Substitutions in a minibinder against a Nostocales PadR regulator

A leucine near the start of a helix, followed by a row of glutamates, marked the binding site on this PadR family transcriptional regulator from Nostocales. The binder was a 69-residue miniprotein with three helices. All structures and binding effects described here were computed, and none was measured.

Target sequence: MSPDVQFGSLPLSSFEEAILNSLLLEERYGLQIIEAIEEISEGRILINVGTLYPTLRQLEKKKIIESRLEDKRLESRRGKARKYYKLTSKGRDLVEHMNYMRQQLTNWKQS

Starting binder: GEEESSEEFGTSPEEVREFREKMIAKTAARLRRLARELLQAIRDGDTEAVRRTLSDFLLNVARYRKLRQ

Predicted starting complex, target first:
Amino acid sequence: MSPDVQFGSLPLSSFEEAILNSLLLEERYGLQIIEAIEEISEGRILINVGTLYPTLRQLEKKKIIESRLEDKRLESRRGKARKYYKLTSKGRDLVEHMNYMRQQLTNWKQS
Amino acid sequence: GEEESSEEFGTSPEEVREFREKMIAKTAARLRRLARELLQAIRDGDTEAVRRTLSDFLLNVARYRKLRQ
């Protein structure tokens, strides 16, 4: 039971969290993920492909995200098929739980 | 391998170059905005805004230089 030393795991790095949030509303391929994170962070986080793809691979291995290849039969764009990423149900639950907790803390009032 | 997987994602040299040019232009525009915000913070005497805006400005200068290498 080697995984049983896990603790709730959680914590995602802020980089991983940014990746997952960029996938909440739509699937994206790698450059789209980088662009979304750069825009959201106002340039504070600029990710290169060498850092992005190992992280995506680990998230997919943990079944937090999943990928599909673009169906070239439906696209006339030249070049290799793009690999799109999306949240799994596990990944969506994780992100929504983290966002819910953040909202609850923000709304915590003192009297 | 892993490099083969990256190349499999359809990222052509042209797409990477166009993406880099887009990022350069966005960073340059951000620097112009931050310069205006810094001057306003100085005029307002808002020390925390000056510190925060200067930090963001310098970060983006460094990023701009790296993108243009």
């Amino acid at each position: 039971m080697s995984p049983d030393v896990q603790f709730g795991s959680l914590p995602l790095s802020s980089f991983e969290e940014a990746i997952l949030n960029s996938l909440l509303l739509e699937e994206r391929y790698g450059l789209q993920i980088i662009e979304a994170i750069e825009e959201i962070s106002e340039g504070r986080i600029l990710i290169n492909v060498g850092t992005l793809y190992p992280t995506l691979r680990q998230l997919e291995k943990k079944k937090i995200i999943e990928s599909r290849l673009e169906d070239k039969r439906l696209e006339s764009r030249r070049g290799k098929a793009r690999k799109y990423y999306k949240l799994t149900s596990k990944g969506r639950d994780l992100v929504e739980h983290m966002n819910y907790m953040r909202q609850q803390l923000t709304n915590w009032k003192q009297s | 391998g892993e490099e083969e997987s990256s190349e499999e994602f359809g990222t052509s040299p042209e797409e990477v170059r166009e993406f880099r040019e887009k990022m350069i232009a966005k960073t340059a525009a951000r620097l112009r905005r931050l310069a205006r915000e810094l001057l306003q913070a100085i005029r307002d005497g808002d020390t925390e805004a000056v510190r925060r805006t200067l930090s963001d400005f310098l970060l983006n200068v460094a990023r701009y230089r790296k993108l243009r290498q």

At the start, the binder's first helix met target Y53 and K83. Its second lay along the target helix bearing L31, I34, E35 and E38, and its third reached the target loop from E42 to L46. Each round was compared with the current lead, the best design up to that point.

Round 1 made T11->E, and the modelled interface improved. The threonine, in a binder loop, had only rested against target L31. Glutamate kept that contact and added hydrogen bonds to the backbone of target G30 and L31, probably because a carboxylate suits the free amide groups at the start of a helix. It was carried forward.

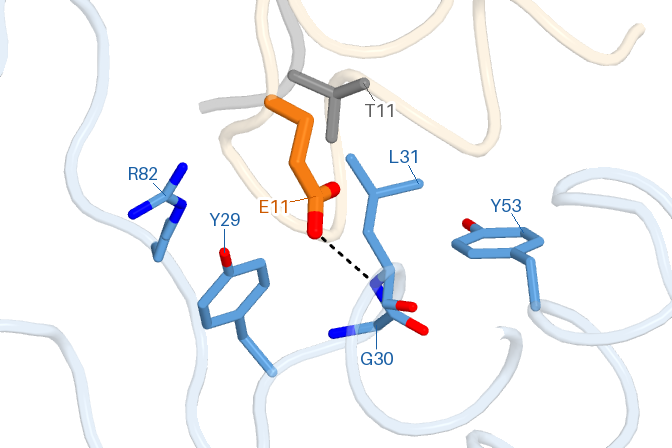
T11->E is shown with target G30, L31 and R82, with the old side chain gray, the new one orange and target residues blue. In every panel, a dashed line is a polar contact in that particular model; the text goes by what most predictions agree on, which may be fewer bonds.

In round 2, S5->Y + A62->K + K66->M gave a predicted gain. Binder S5 and A62 had made no steady contact, whereas the tyrosine lay against target V49 and Y53 and the lysine against target L46. Binder M66 only grazed L46, which K66 had leaned on, and target N48. Covering more nonpolar surface may have helped, though no single substitution could be credited. All three joined the lead.

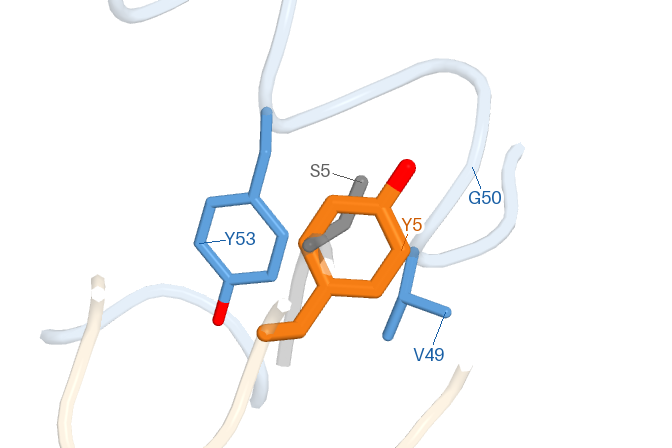
S5->Y is shown with target V49, G50 and Y53.

Round 3, G1->S + D56->L + L59->A, was favored by the calculation. Binder position 56, in the third helix, traded a salt bridge with target R44 for packing against target E42 and R44. The smaller A59 still touched R44, and position 1 stayed clear of the target. The carbon portions of these charged target residues apparently made an acceptable surface for leucine. The three were kept as a group.

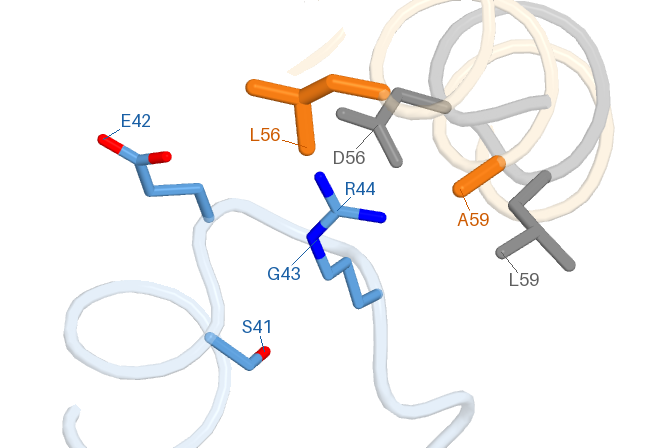
D56->L + L59->A is shown with target E42, G43 and R44.

Round 4 combined S6->D + E15->R + F19->Y and brought a large predicted loss. Binder E15 had formed salt bridges with target R77 and R82. Arginine put a positive charge beside them, a likely repulsion despite its hydrogen bond to the backbone of target K80. Binder Y19 kept the phenylalanine's neighbors, and position 6 made no steady contact either way. The blame could not be divided from this round alone.

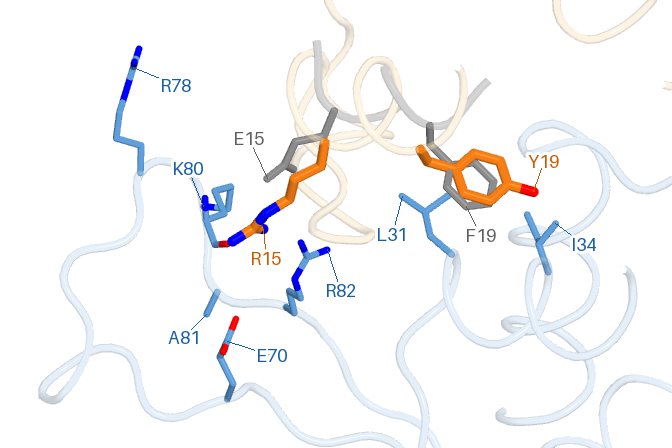
E15->R + F19->Y is shown with target L31, I34, K80 and R82.

With Y5->F + R30->L + L56->E in round 5, the modelled interface deteriorated sharply. The binder could not be placed reliably, so no new contacts could be read. In the lead, binder Y5 had touched target V49, G50 and Y53, R30 had paired with target E38, and L56 had rested on target E42 and R44. Removing a positive charge and adding a negative one near those glutamates was a plausible but untested cause.

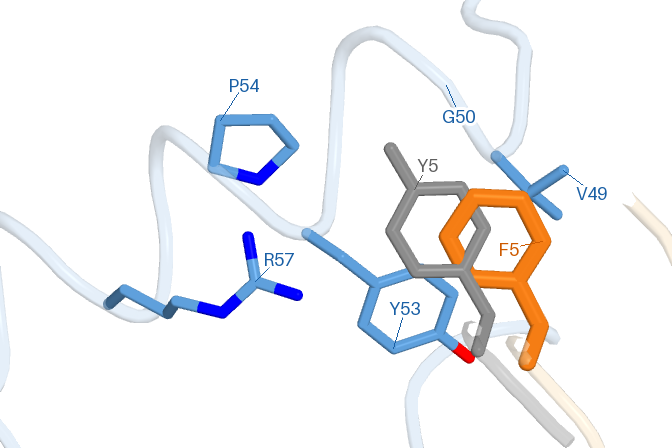
Y5->F is shown with target V49, G50 and Y53.

Round 6 tried E15->Q alone, which was computed to be unfavorable. Glutamine, similar in size but neutral, lost the salt bridges to target R77 and R82 and merely brushed them. This suggested that the second helix needed a negative charge here.

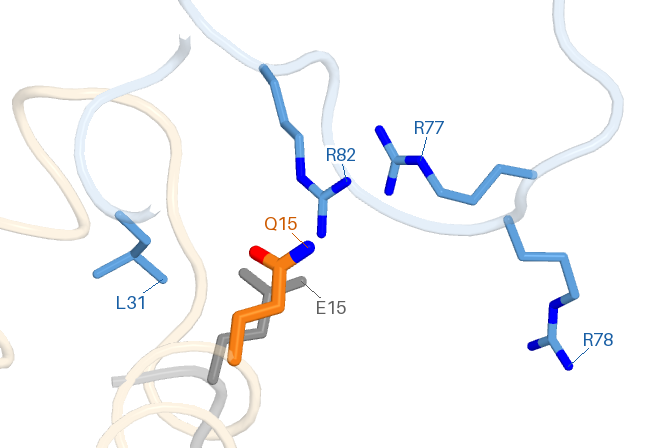
E15->Q is shown with target L31, R77 and R82.

R63->F, in round 7, was strongly disfavored by the calculation. The arginine had stretched from the third helix across target E38, G43 and L46 and donated a hydrogen bond to the backbone of target I47. Phenylalanine kept only the L46 contact. A long side chain with a polar tip seemed to fit this loop better than a ring with no donor.

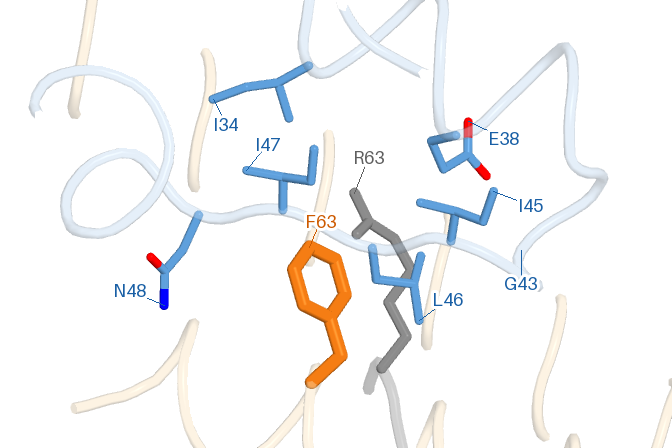
R63->F is shown with target E38, G43, L46 and I47.

Round 8 isolated F19->Y, and the predicted loss was large. Both rings sat against target L31, I34 and E35, so the direct contacts did not explain it. The hydroxyl may have been poorly accommodated in this largely nonpolar spot, and nearby binder K26 lost its salt bridge to target E35. This substitution could have accounted for much of round 4's loss.

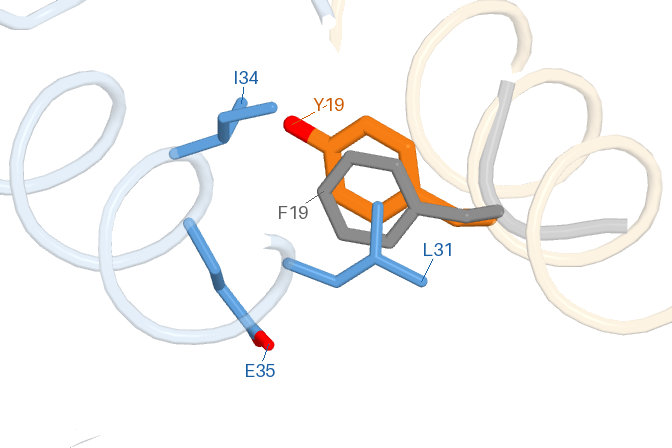
F19->Y is shown with target L31, I34 and E35.

In round 9, F9->D + R30->K + K62->Q was computed to be highly unfavorable. Binder F9 had nestled among target Y53, R57, K83 and Y85, with a backbone-to-backbone hydrogen bond to K83. Aspartate kept contact only with Y53. Binder K30 still paired with target E38 but left target E42, and Q62 scarcely reached target L46. Lost packing at any of these positions could have contributed.

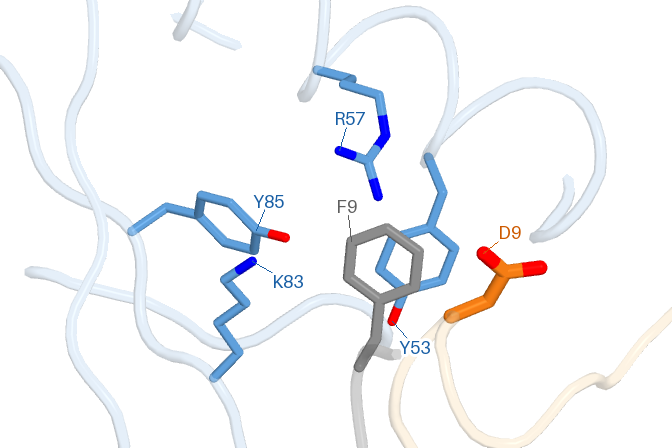
F9->D is shown with target Y53, R57, K83 and Y85.

The modelled interface deteriorated with E11->Y in round 10. Tyrosine preserved the hydrogen bonds to target G30, L31 and Y53 and added packing against target Y29 and R82. However, the negative charge was gone, and binder F9 lost its hold on target R57 and Y85 and its backbone bond to K83. The bulkier residue may have unsettled its neighbor.

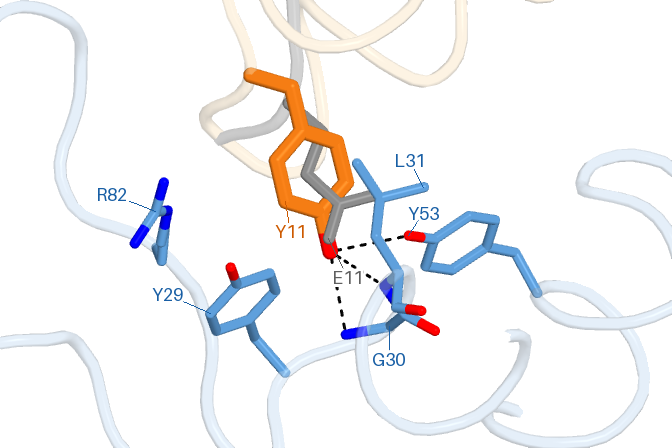
E11->Y is shown with target Y29, G30, L31, Y53 and R82.

Round 11 tested R30->K by itself and gave a predicted loss. Lysine retained the salt bridge to target E38 but not the packing against target E42, and binder R63 lost its bond to the target I47 backbone. Charge alone seemed insufficient, perhaps because arginine's broad, flat end also covered surface.

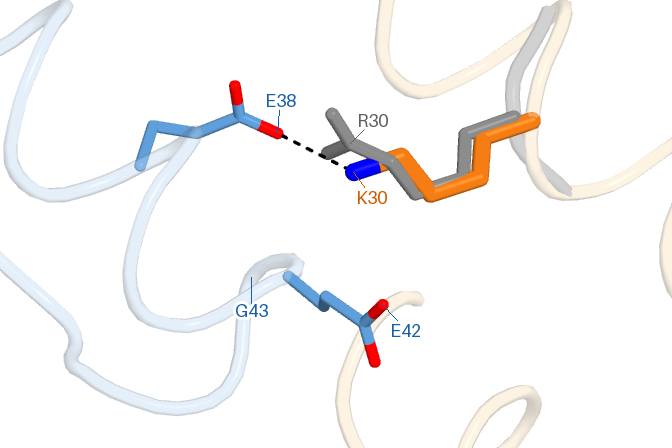
R30->K is shown with target E38, E42 and G43.

L56->Y, in round 12, was heavily disfavored by the calculation. Leucine had touched both target E42 and R44, while tyrosine reached only R44. Distant binder F9 also lost contacts, suggesting that the larger ring shifted the whole binder.

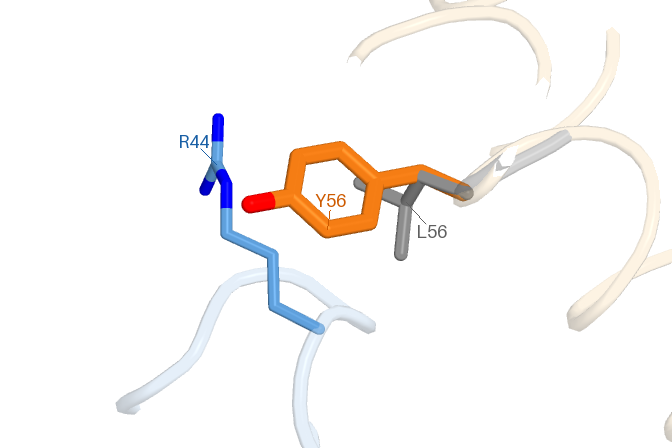
L56->Y is shown with target R44, with the old binder laid onto the new pose.

Round 13 reversed an earlier substitution with A59->L, which was computed to be unfavorable. Either residue touched target R44, but with leucine the binder lost the K26 salt bridge to target E38 and the R63 bond to target I47, while its R33 paired with target E42. Alanine probably let the third helix settle better, at least beside binder L56.

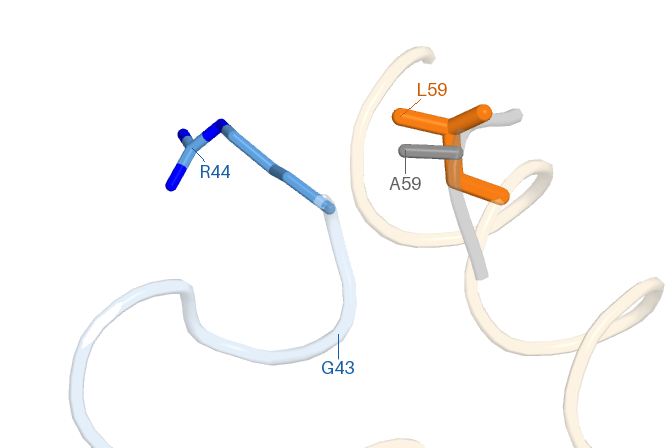
A59->L is shown with target G43 and R44.

Round 14 made F9->M, for a predicted gain. Methionine kept the packing against target Y53 and Y85 and the backbone bond to target K83, but gave up target R57. Binder Y5 moved from Y53 to target L31, hydrogen bonding to its backbone, and binder E8 swapped a salt bridge with R57 for a hydrogen bond to Y53. A flexible nonpolar chain may have let the first helix reseat. This became the current lead.

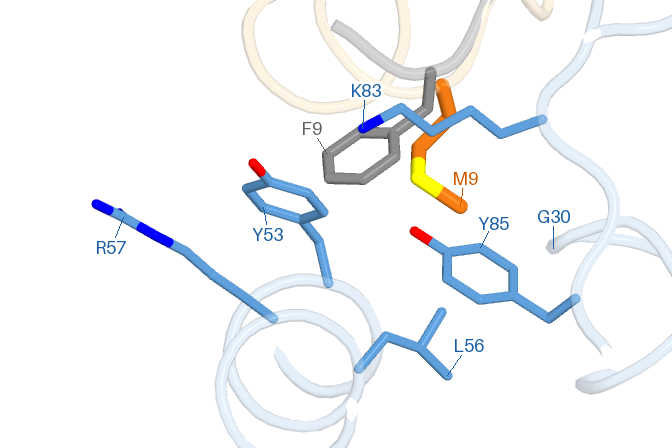
F9->M is shown with target Y53, R57, K83 and Y85.

In round 15, E11->Q made the modelled interface deteriorate markedly. Glutamine still touched target Y29 and L31 but lost the L31 backbone bond and the contact with target R82, and binder Y5 also left L31. Since threonine, tyrosine and glutamine all trailed glutamate, its charge probably mattered between the helix start and R82.

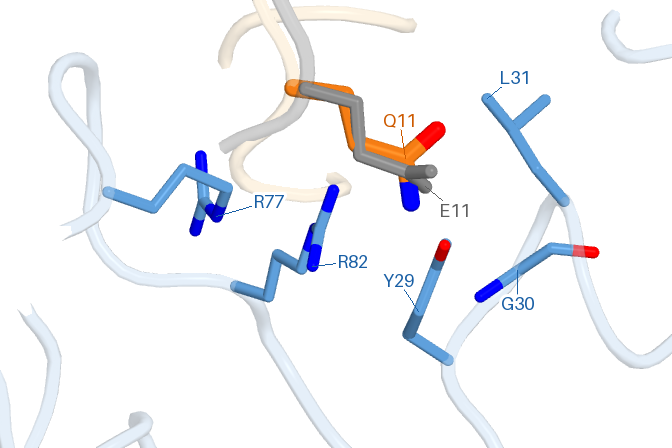
E11->Q is shown with target Y29, G30, L31 and R82.

Round 16, E15->A, was disfavored by the calculation. Alanine lost the salt bridges to target R77 and R82 and only skimmed target L31. As with glutamine, the missing charge was the likeliest reason.

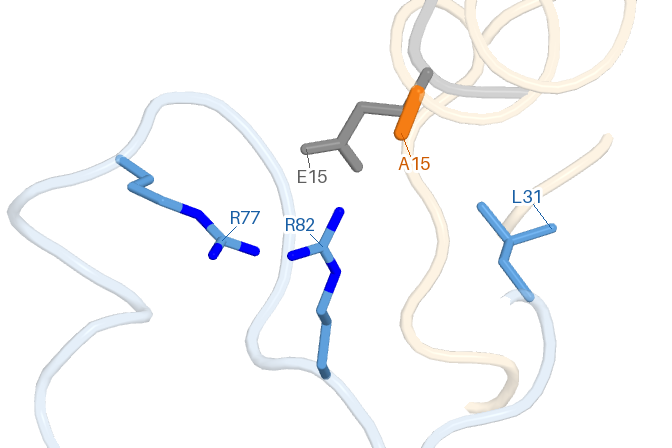
E15->A is shown with target L31, R77 and R82.

The best design came from round 14 and carried G1->S + S5->Y + F9->M + T11->E + D56->L + L59->A + A62->K + K66->M. Its interface was confidently modelled and showed a large predicted gain over the start.

Final binder: SEEEYSEEMGESPEEVREFREKMIAKTAARLRRLARELLQAIRDGDTEAVRRTLSLFLANVKRYRMLRQ

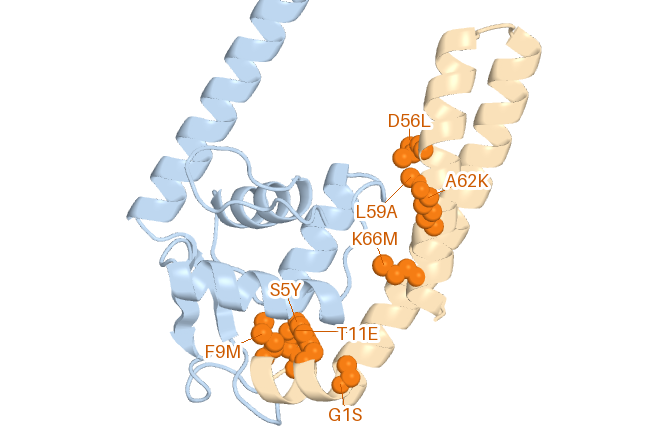
The final complex is shown with the target pale blue, the binder pale orange and side chains that differ from the start as orange spheres.

Overall, the predictions favored a binder with glutamate at position 11, against the start of the target's L31 helix, and at position 15, facing target R77 and R82. They favored phenylalanine at 19 over target L31 and I34, and methionine at 9 against target Y53 and Y85. Binder K22, K26 and R30 met the target's acidic row of E35, E38 and E39, with arginine preferred to lysine at 30. Along the target loop from E42 to I47, the preferred binder residues were leucine at 56, a small residue at 59 and arginine at 63. Binder Y5 and K62 added packing, though their support came only from combined substitutions. The changes to avoid, by these predictions, were removing the charge at 11 or 15, adding a hydroxyl at 19, enlarging 59, and placing aromatic rings at 56 or 63.